Q: What is the target?

A: GreA, a bacterial transcription elongation factor. The site combines strands, acidic loops and hydrophobic patches. All structures and binding effects here are computed, not measured.

Q: The target sequence is MATNKEVVLTYEGLQKLEQELENLKTVKRREVAERIKQALSFGDISENSEYDEAKNEQAYIEGRIFQLENMLKNAKVIDEEDIQTDVVSIGSKVKVLDMEFDEEVEYYIVGSTEADPSQYKISNESPVGKALIGGKIGDIVEVTVPDGVIKFKILEIRK

The starting minibinder is PTRVERWFARQIPDPEEREEGLRIVRRKYERTVRKLRRRGAPLSPEDKQYILDRRQIKAVFVFGNPPDQNLDQ

Computed backbone of the complex, before any changes:
């Protein structure tokens, strides 16, 4: 039940998940099966180590396939025409001012399955992402944390 | 591991993406320290740790769902 909740995706996110799933099913699954077959054809200790490693990779691949299939089954794709530039929503690119460090940063608000710190993609379910949703340019968003508050001022909203 | 590393491990299964997230936090910390030094601010080791802690906490609350808002668990 915990894995069956609705997954909100951008169109780009849907495309990436579909491509990953296809690659796992048509390429990676076959490659790891071949690694296992080759490991079993040798009879020394290093081949047993390769077998264990390949079996671990196989388990990861199959688990990832299951996860992706479940996410795509429950996917709801954001219509870009519904993304506004005067209020923050899922799919918005939001420039904020970190008022503590006087620093501008832009975040892409995405569903929890697309969150990626390296690409500045934040979940609409994170404390800050949730607090940004519904905000307008000029708003100061405050999030209470264990050691005080986080204050972001919304500077710009774009699609 | 640090509390940010533990949190990232729970939220980002790909090790390479986790490492990049940690590098971003470190990079932002270093930028902040340089800016303050340029302004002549006295920066004790305690001040630097406070800045790093704030950067780490922001990363957790920006990118994820921290459990009970207690990062030490």
């Amino acid at each position: 039940m915990a894995t069956n909740k609705e997954v909100v995706l951008t169109y780009e996110g849907l495309q990436k998940l579909e491509q990953e799933l296809e690659n796992l099913k048509t390429v990676k699954r076959r490659e790891v099966a071949e690694r296992i077959k080759q490991a079993l054809s040798f009879g020394d200790i290093s081949e047993n180590s390769e077998y264990d490693e390949a079996k671990n990779e196989q388990a990861y691949i199959e688990g990832r396939i299951f996860q992706l299939e479940n996410m795509l089954k429950n996917a709801k794709v954001i219509d870009e025409e519904d993304i506004q530039t005067d209020v923050v929503s899922i799919g918005s690119k939001v420039k904020v001012l970190d008022m503590e460090f006087d620093e501008e940063v832009e975040y892409y608000i995405v569903g929890s399955t697309e969150a990626d710190p390296s690409q500045y993609k934040i979940s609409n379910e994170s404390p800050v992402g949730k607090a940004l949703i519904g905000g307008k340019i000029g708003d100061i968003v405050e999030v209470t944390v264990p050691d005080g508050v986080i204050k972001f001022k919304i500077l710009e909203i774009r699609k | 591991p640090t509390r940010v590393e533990r949190w990232f491990a729970r939220q980002i299964p790909d090790p390479e993406e986790r490492e990049e997230g940690l590098r971003i936090v470190r990079r932002k910390y270093e930028r902040t320290v340089r800016k303050l030094r340029r302004r002549g601010a006295p920066l004790s080791p305690e001040d630097k740790q406070y800045i790093l802690d704030r950067r780490q906490i922001k990363a957790v609350f920006v990118f994820g769902n921290p459990p009970d808002q207690n990062l030490d668990q």

How do they meet?

A: The binder's second and third helices lie across the target, from around F101 to around P127 and V145. Residues numbered 98 or higher belong to the target, and lower numbers to the binder. The starting design is the current lead.

Q: Is K58->V neutral for binding?

A: No, it's predicted to be very detrimental. K58, in the third helix, forms salt bridges with D98 and E100 and packs against F101 and I150. Valine lacks its reach and charge, which may be why no reliable complex emerges.

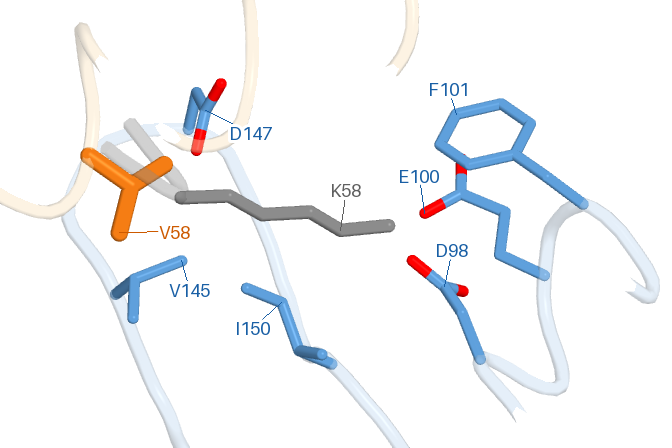
K58->V near D98, E100, F101 and I150, with the old side chain gray, the new one orange and target residues blue. Here and below, any dashes link polar atoms that lie close in one sampled model; the discussion ignores those that don't recur across predictions.

Q: Following R55->F, how does the binder compare with the current lead?

A: It's predicted to bind far worse. R55, in the same helix, pairs with D98 and E103 and rests on F101. Phenylalanine cannot form salt bridges, but the variant's placement is too uncertain to establish the cause.

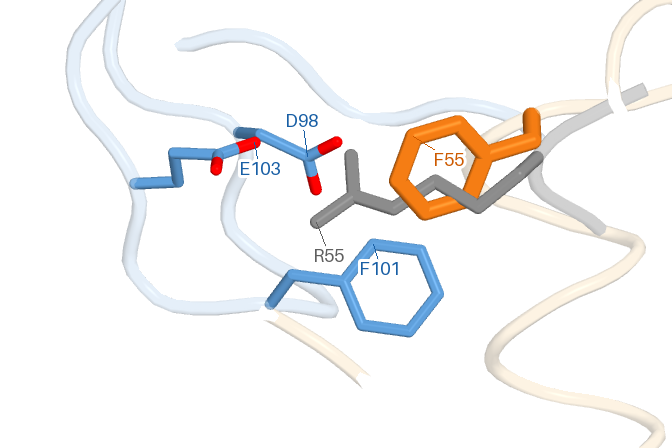
R55->F overlaid on the earlier pose, near D98, F101 and E103.

Q: Judge the K58->L variant: does binding drop?

A: Yes, predicted binding drops steeply, with no dependable docking. Leucine reaches farther than valine but still offers D98 and E100 no charge, so hydrophobic packing alone seems insufficient.

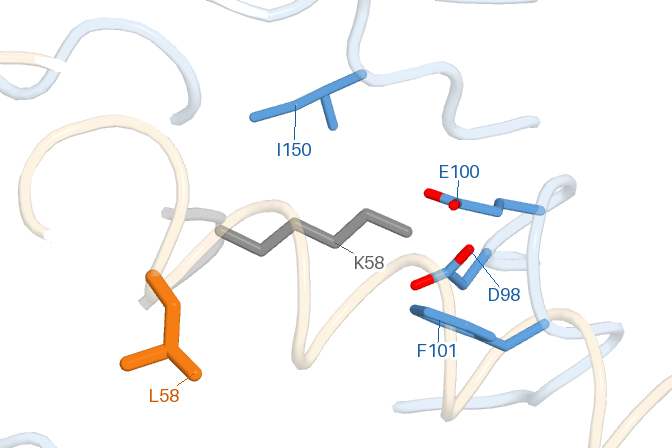
K58->L overlaid on the earlier pose, near D98, E100, F101 and I150.

Q: What happens when the binder carries I57->F?

A: Predicted binding deteriorates. The ring touches V145 and D147 just as isoleucine does, but I51 loses its packing on F101, and R54 its packing on E100. The extra bulk may shift the third helix.

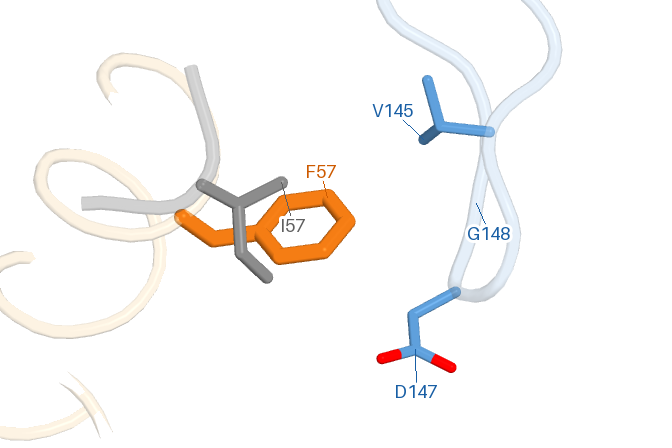
I57->F beside V145, D147 and G148.

Q: Is Q69->M a neutral change?

A: No, it's predicted to be highly beneficial. Q69, in the binder's tail loop, touches only P146, whereas methionine lies along T144, V145 and P146. A flexible nonpolar chain plausibly covers this patch better than an amide. Elsewhere, R54 gains packing on D147, and E17 no longer sits near the like-charged D116, though I24 and K58 lose some packing. This variant becomes the current lead.

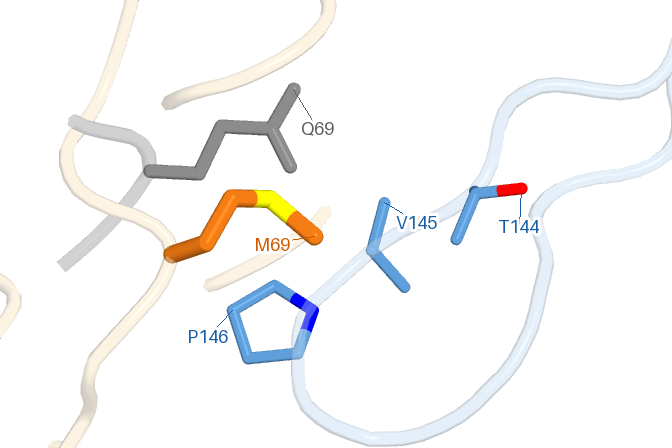
Q69->M beside T144, V145 and P146.

Q: How does F61->H compare with that lead?

A: It's expected to bind far worse. F61, in the third helix, nestles among P127, V145, P146 and I150, and its backbone hydrogen-bonds to that of V128. Histidine keeps the bond but loses P146, while R54 lets go of D147 and I57 of V145. A smaller, polar ring probably suits this hydrophobic pocket poorly.

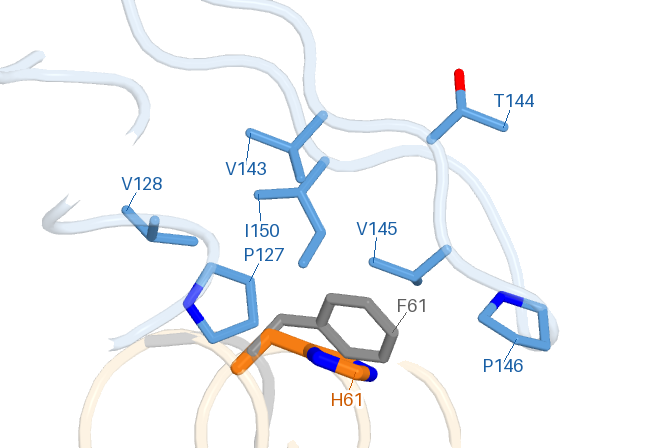
F61->H among P127, V128, V145, P146 and I150.

Q: Does binding drop with T32->L?

A: No, it holds steady in the prediction. Both side chains pack on F101 from the second helix. Gains for F63 on Y107 and P66 on P127 may offset lost polar contacts from R31, K35 and R55. The lead keeps threonine.

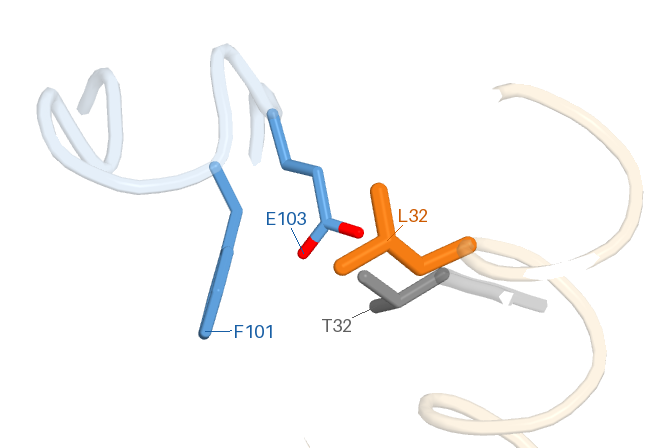
T32->L near F101 and E103.

Q: What does Y50->R do?

A: Predicted binding stays about level. Y50, in the third helix, only grazes E100, and arginine finds no lasting partner despite that nearby acid. The mutation isn't kept.

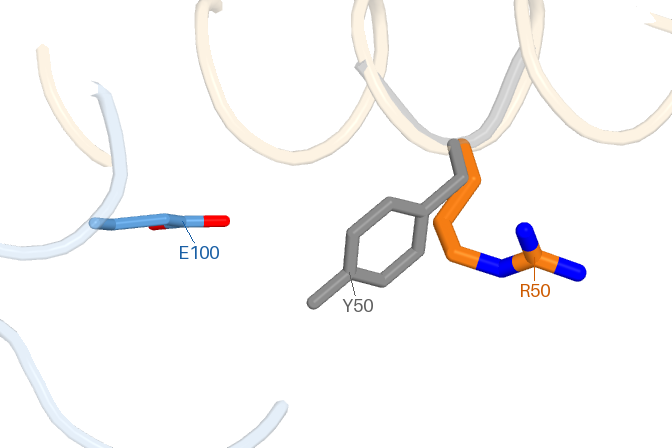
Y50->R near E100.

Q: Is F61->W neutral?

A: No, it's computed to be detrimental. Tryptophan retains phenylalanine's contacts, adds packing on V128 and V143, and hydrogen-bonds to the T144 backbone. Those contacts don't explain the decline, though the larger ring may fit with some strain.

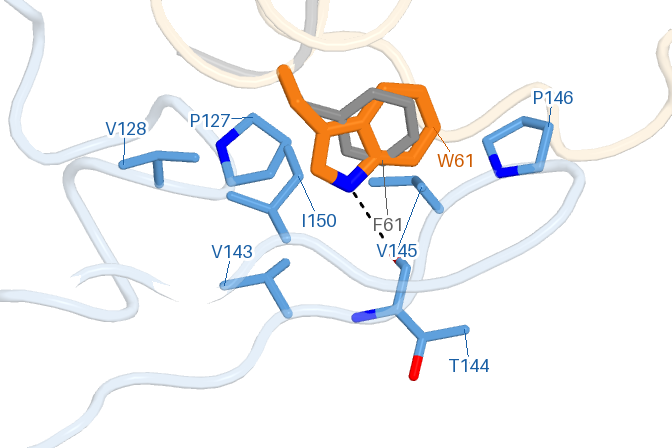
F61->W among P127, V128, V143, T144, V145, P146 and I150.

Q: Following R55->H, how does the binder compare?

A: It's predicted to bind far worse, with no clear bound arrangement. Histidine is shorter than arginine and mostly uncharged, so it is unlikely to keep the salt bridges to D98 and E103. Whether that causes the decline is unresolved.

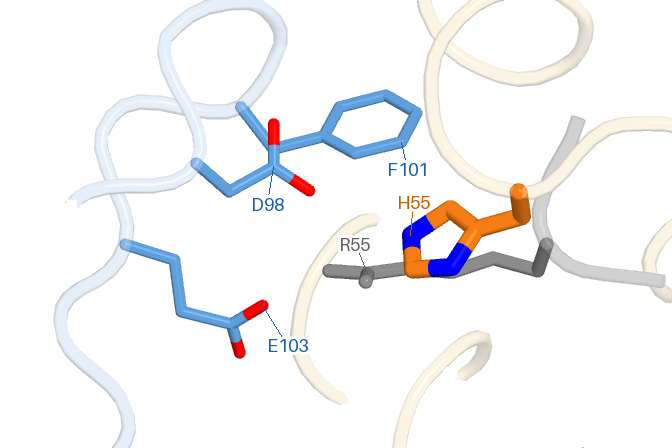
R55->H overlaid on the earlier pose, near D98, F101 and E103.

Q: Judge R54->Y: does binding drop?

A: Yes, sharply, by prediction. From the third helix, R54 forms salt bridges with E100 and D147, packs on F101 and hydrogen-bonds to the V149 backbone. Tyrosine probably cannot tie these parts of the target together, and the variant has no trustworthy placement.

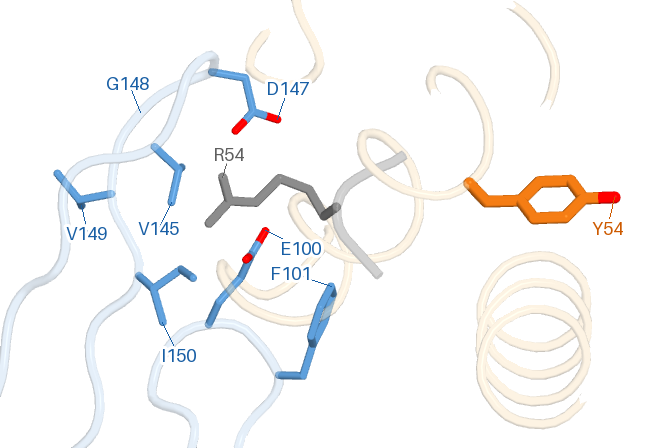
R54->Y overlaid on the earlier pose, near E100, F101, D147 and V149.

Q: What happens with F61->E?

A: Modelled binding deteriorates greatly, and the docking becomes uncertain. Replacing the ring with a carboxylate among P127, V145 and I150 would sacrifice packing and bury a charge, both likely to be costly.

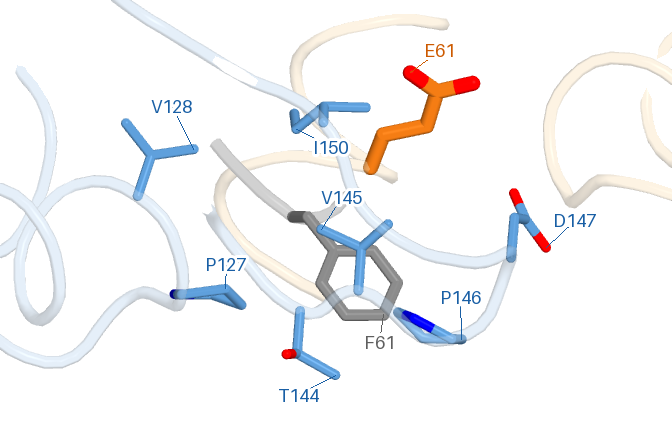
F61->E near P127, V145, P146 and I150.

Q: Is I51->V neutral?

A: Yes, it's predicted to be about neutral. Valine, one carbon smaller, still reaches F101 from the third helix, so that carbon seems dispensable. The lead retains isoleucine.

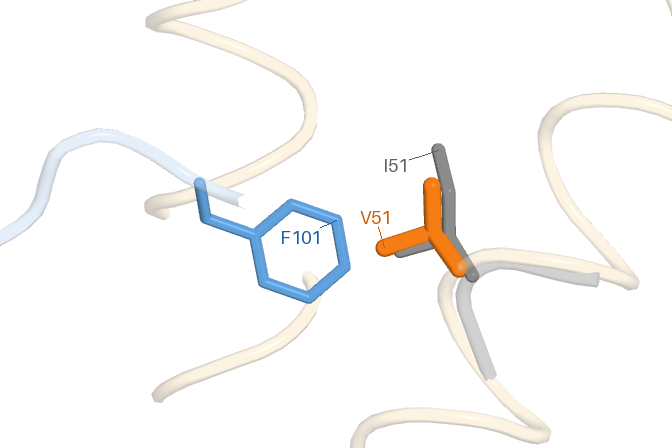
I51->V beside F101.

Q: How does K58->N compare with the current lead?

A: It's expected to bind far worse, and no convincing complex forms. Asparagine is polar but short and uncharged. Together with valine and leucine, it suggests that D98 and E100 need a long, positive partner here.

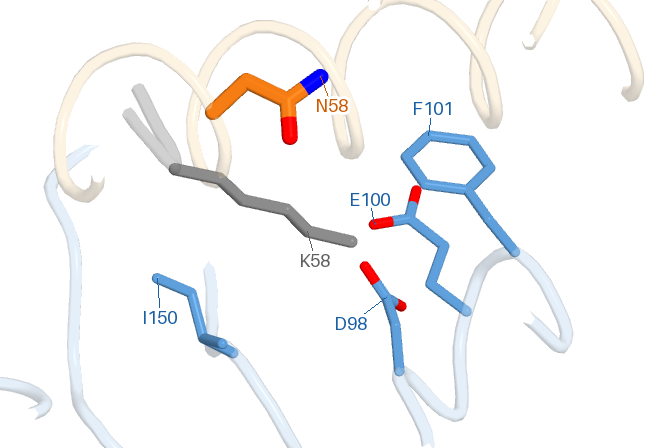
K58->N overlaid on the earlier pose, near D98, E100, F101 and I150.

Q: Does binding drop with R55->Y?

A: No, predicted binding climbs. Tyrosine gives up the salt bridges to D98 and E103 but stays against F101. Elsewhere, K28 gains a hydrogen bond to Y107 and V62 packs on I122, while K58 comes off F101. Charge therefore seems optional at position 55. The contacts don't explain why tyrosine fares so differently from histidine or from phenylalanine, which was tried before the methionine was present. This variant becomes the current lead.

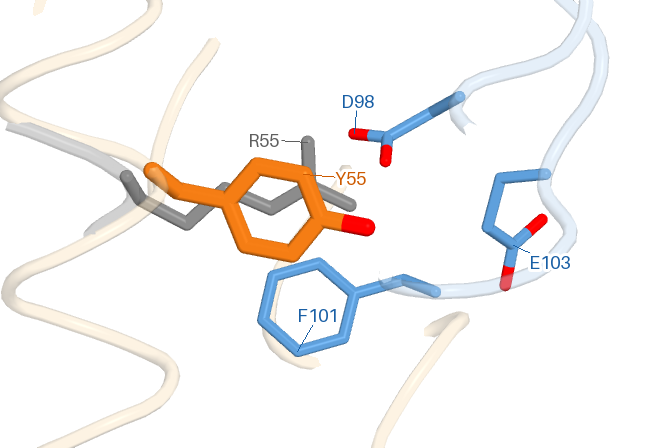
R55->Y near D98, F101 and E103.

Q: What happens when this lead carries F61->H?

A: Predicted binding deteriorates severely, this time without a credible docked structure. As before, histidine probably cannot replace phenylalanine's hydrophobic packing around P127, V145, P146 and I150.

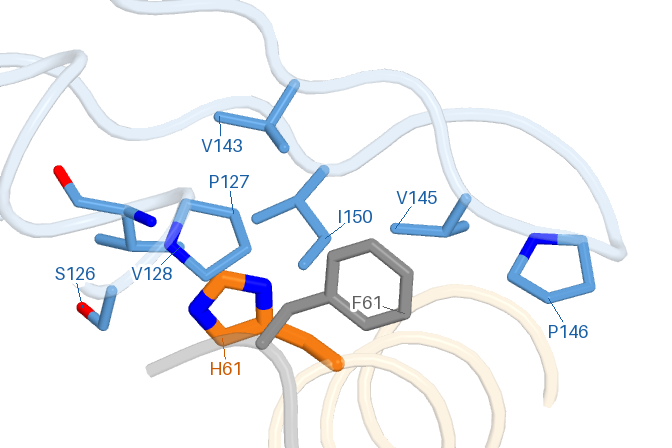
F61->H overlaid on the earlier pose, near P127, V145, P146 and I150.

Q: Which design is best overall?

A: The one carrying Q69->M and R55->Y. It's predicted to bind far better than the start, with a confidently modelled interface. Its sequence is PTRVERWFARQIPDPEEREEGLRIVRRKYERTVRKLRRRGAPLSPEDKQYILDRYQIKAVFVFGNPPDMNLDQ

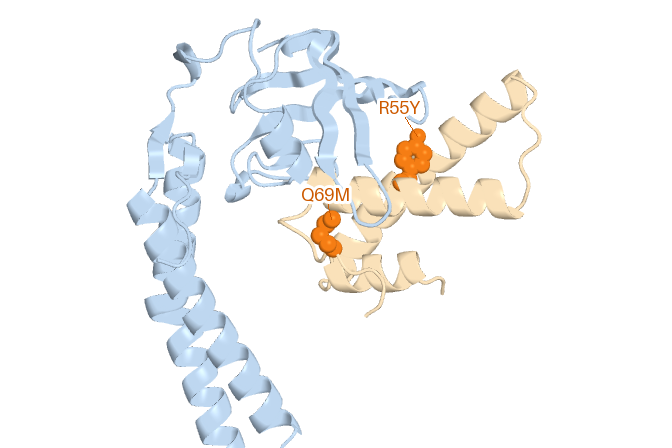
The final complex, with the target pale blue, the binder pale orange and the mutated side chains as orange spheres.

Q: What does this target want from a binder?

A: The predictions favor long, positive side chains at binder positions 54 and 58, with arginine spanning E100 and D147 and lysine meeting D98 and E100. They favor phenylalanine at 61 in the pocket by P127 and I150, methionine at 69 along V145 and P146, and tyrosine at 55 against F101. V62 and F63 also pack around Y107 and I122, though neither is varied here. Positions 32, 50 and 51 tolerate the substitutions tried, without clear gain.

The predictions argue against removing the charge at 54 or 58, putting a polar, charged or larger side chain at 61, or enlarging 57 to phenylalanine. At 55, an aromatic ring alone is no guarantee, since both phenylalanine and histidine fare poorly.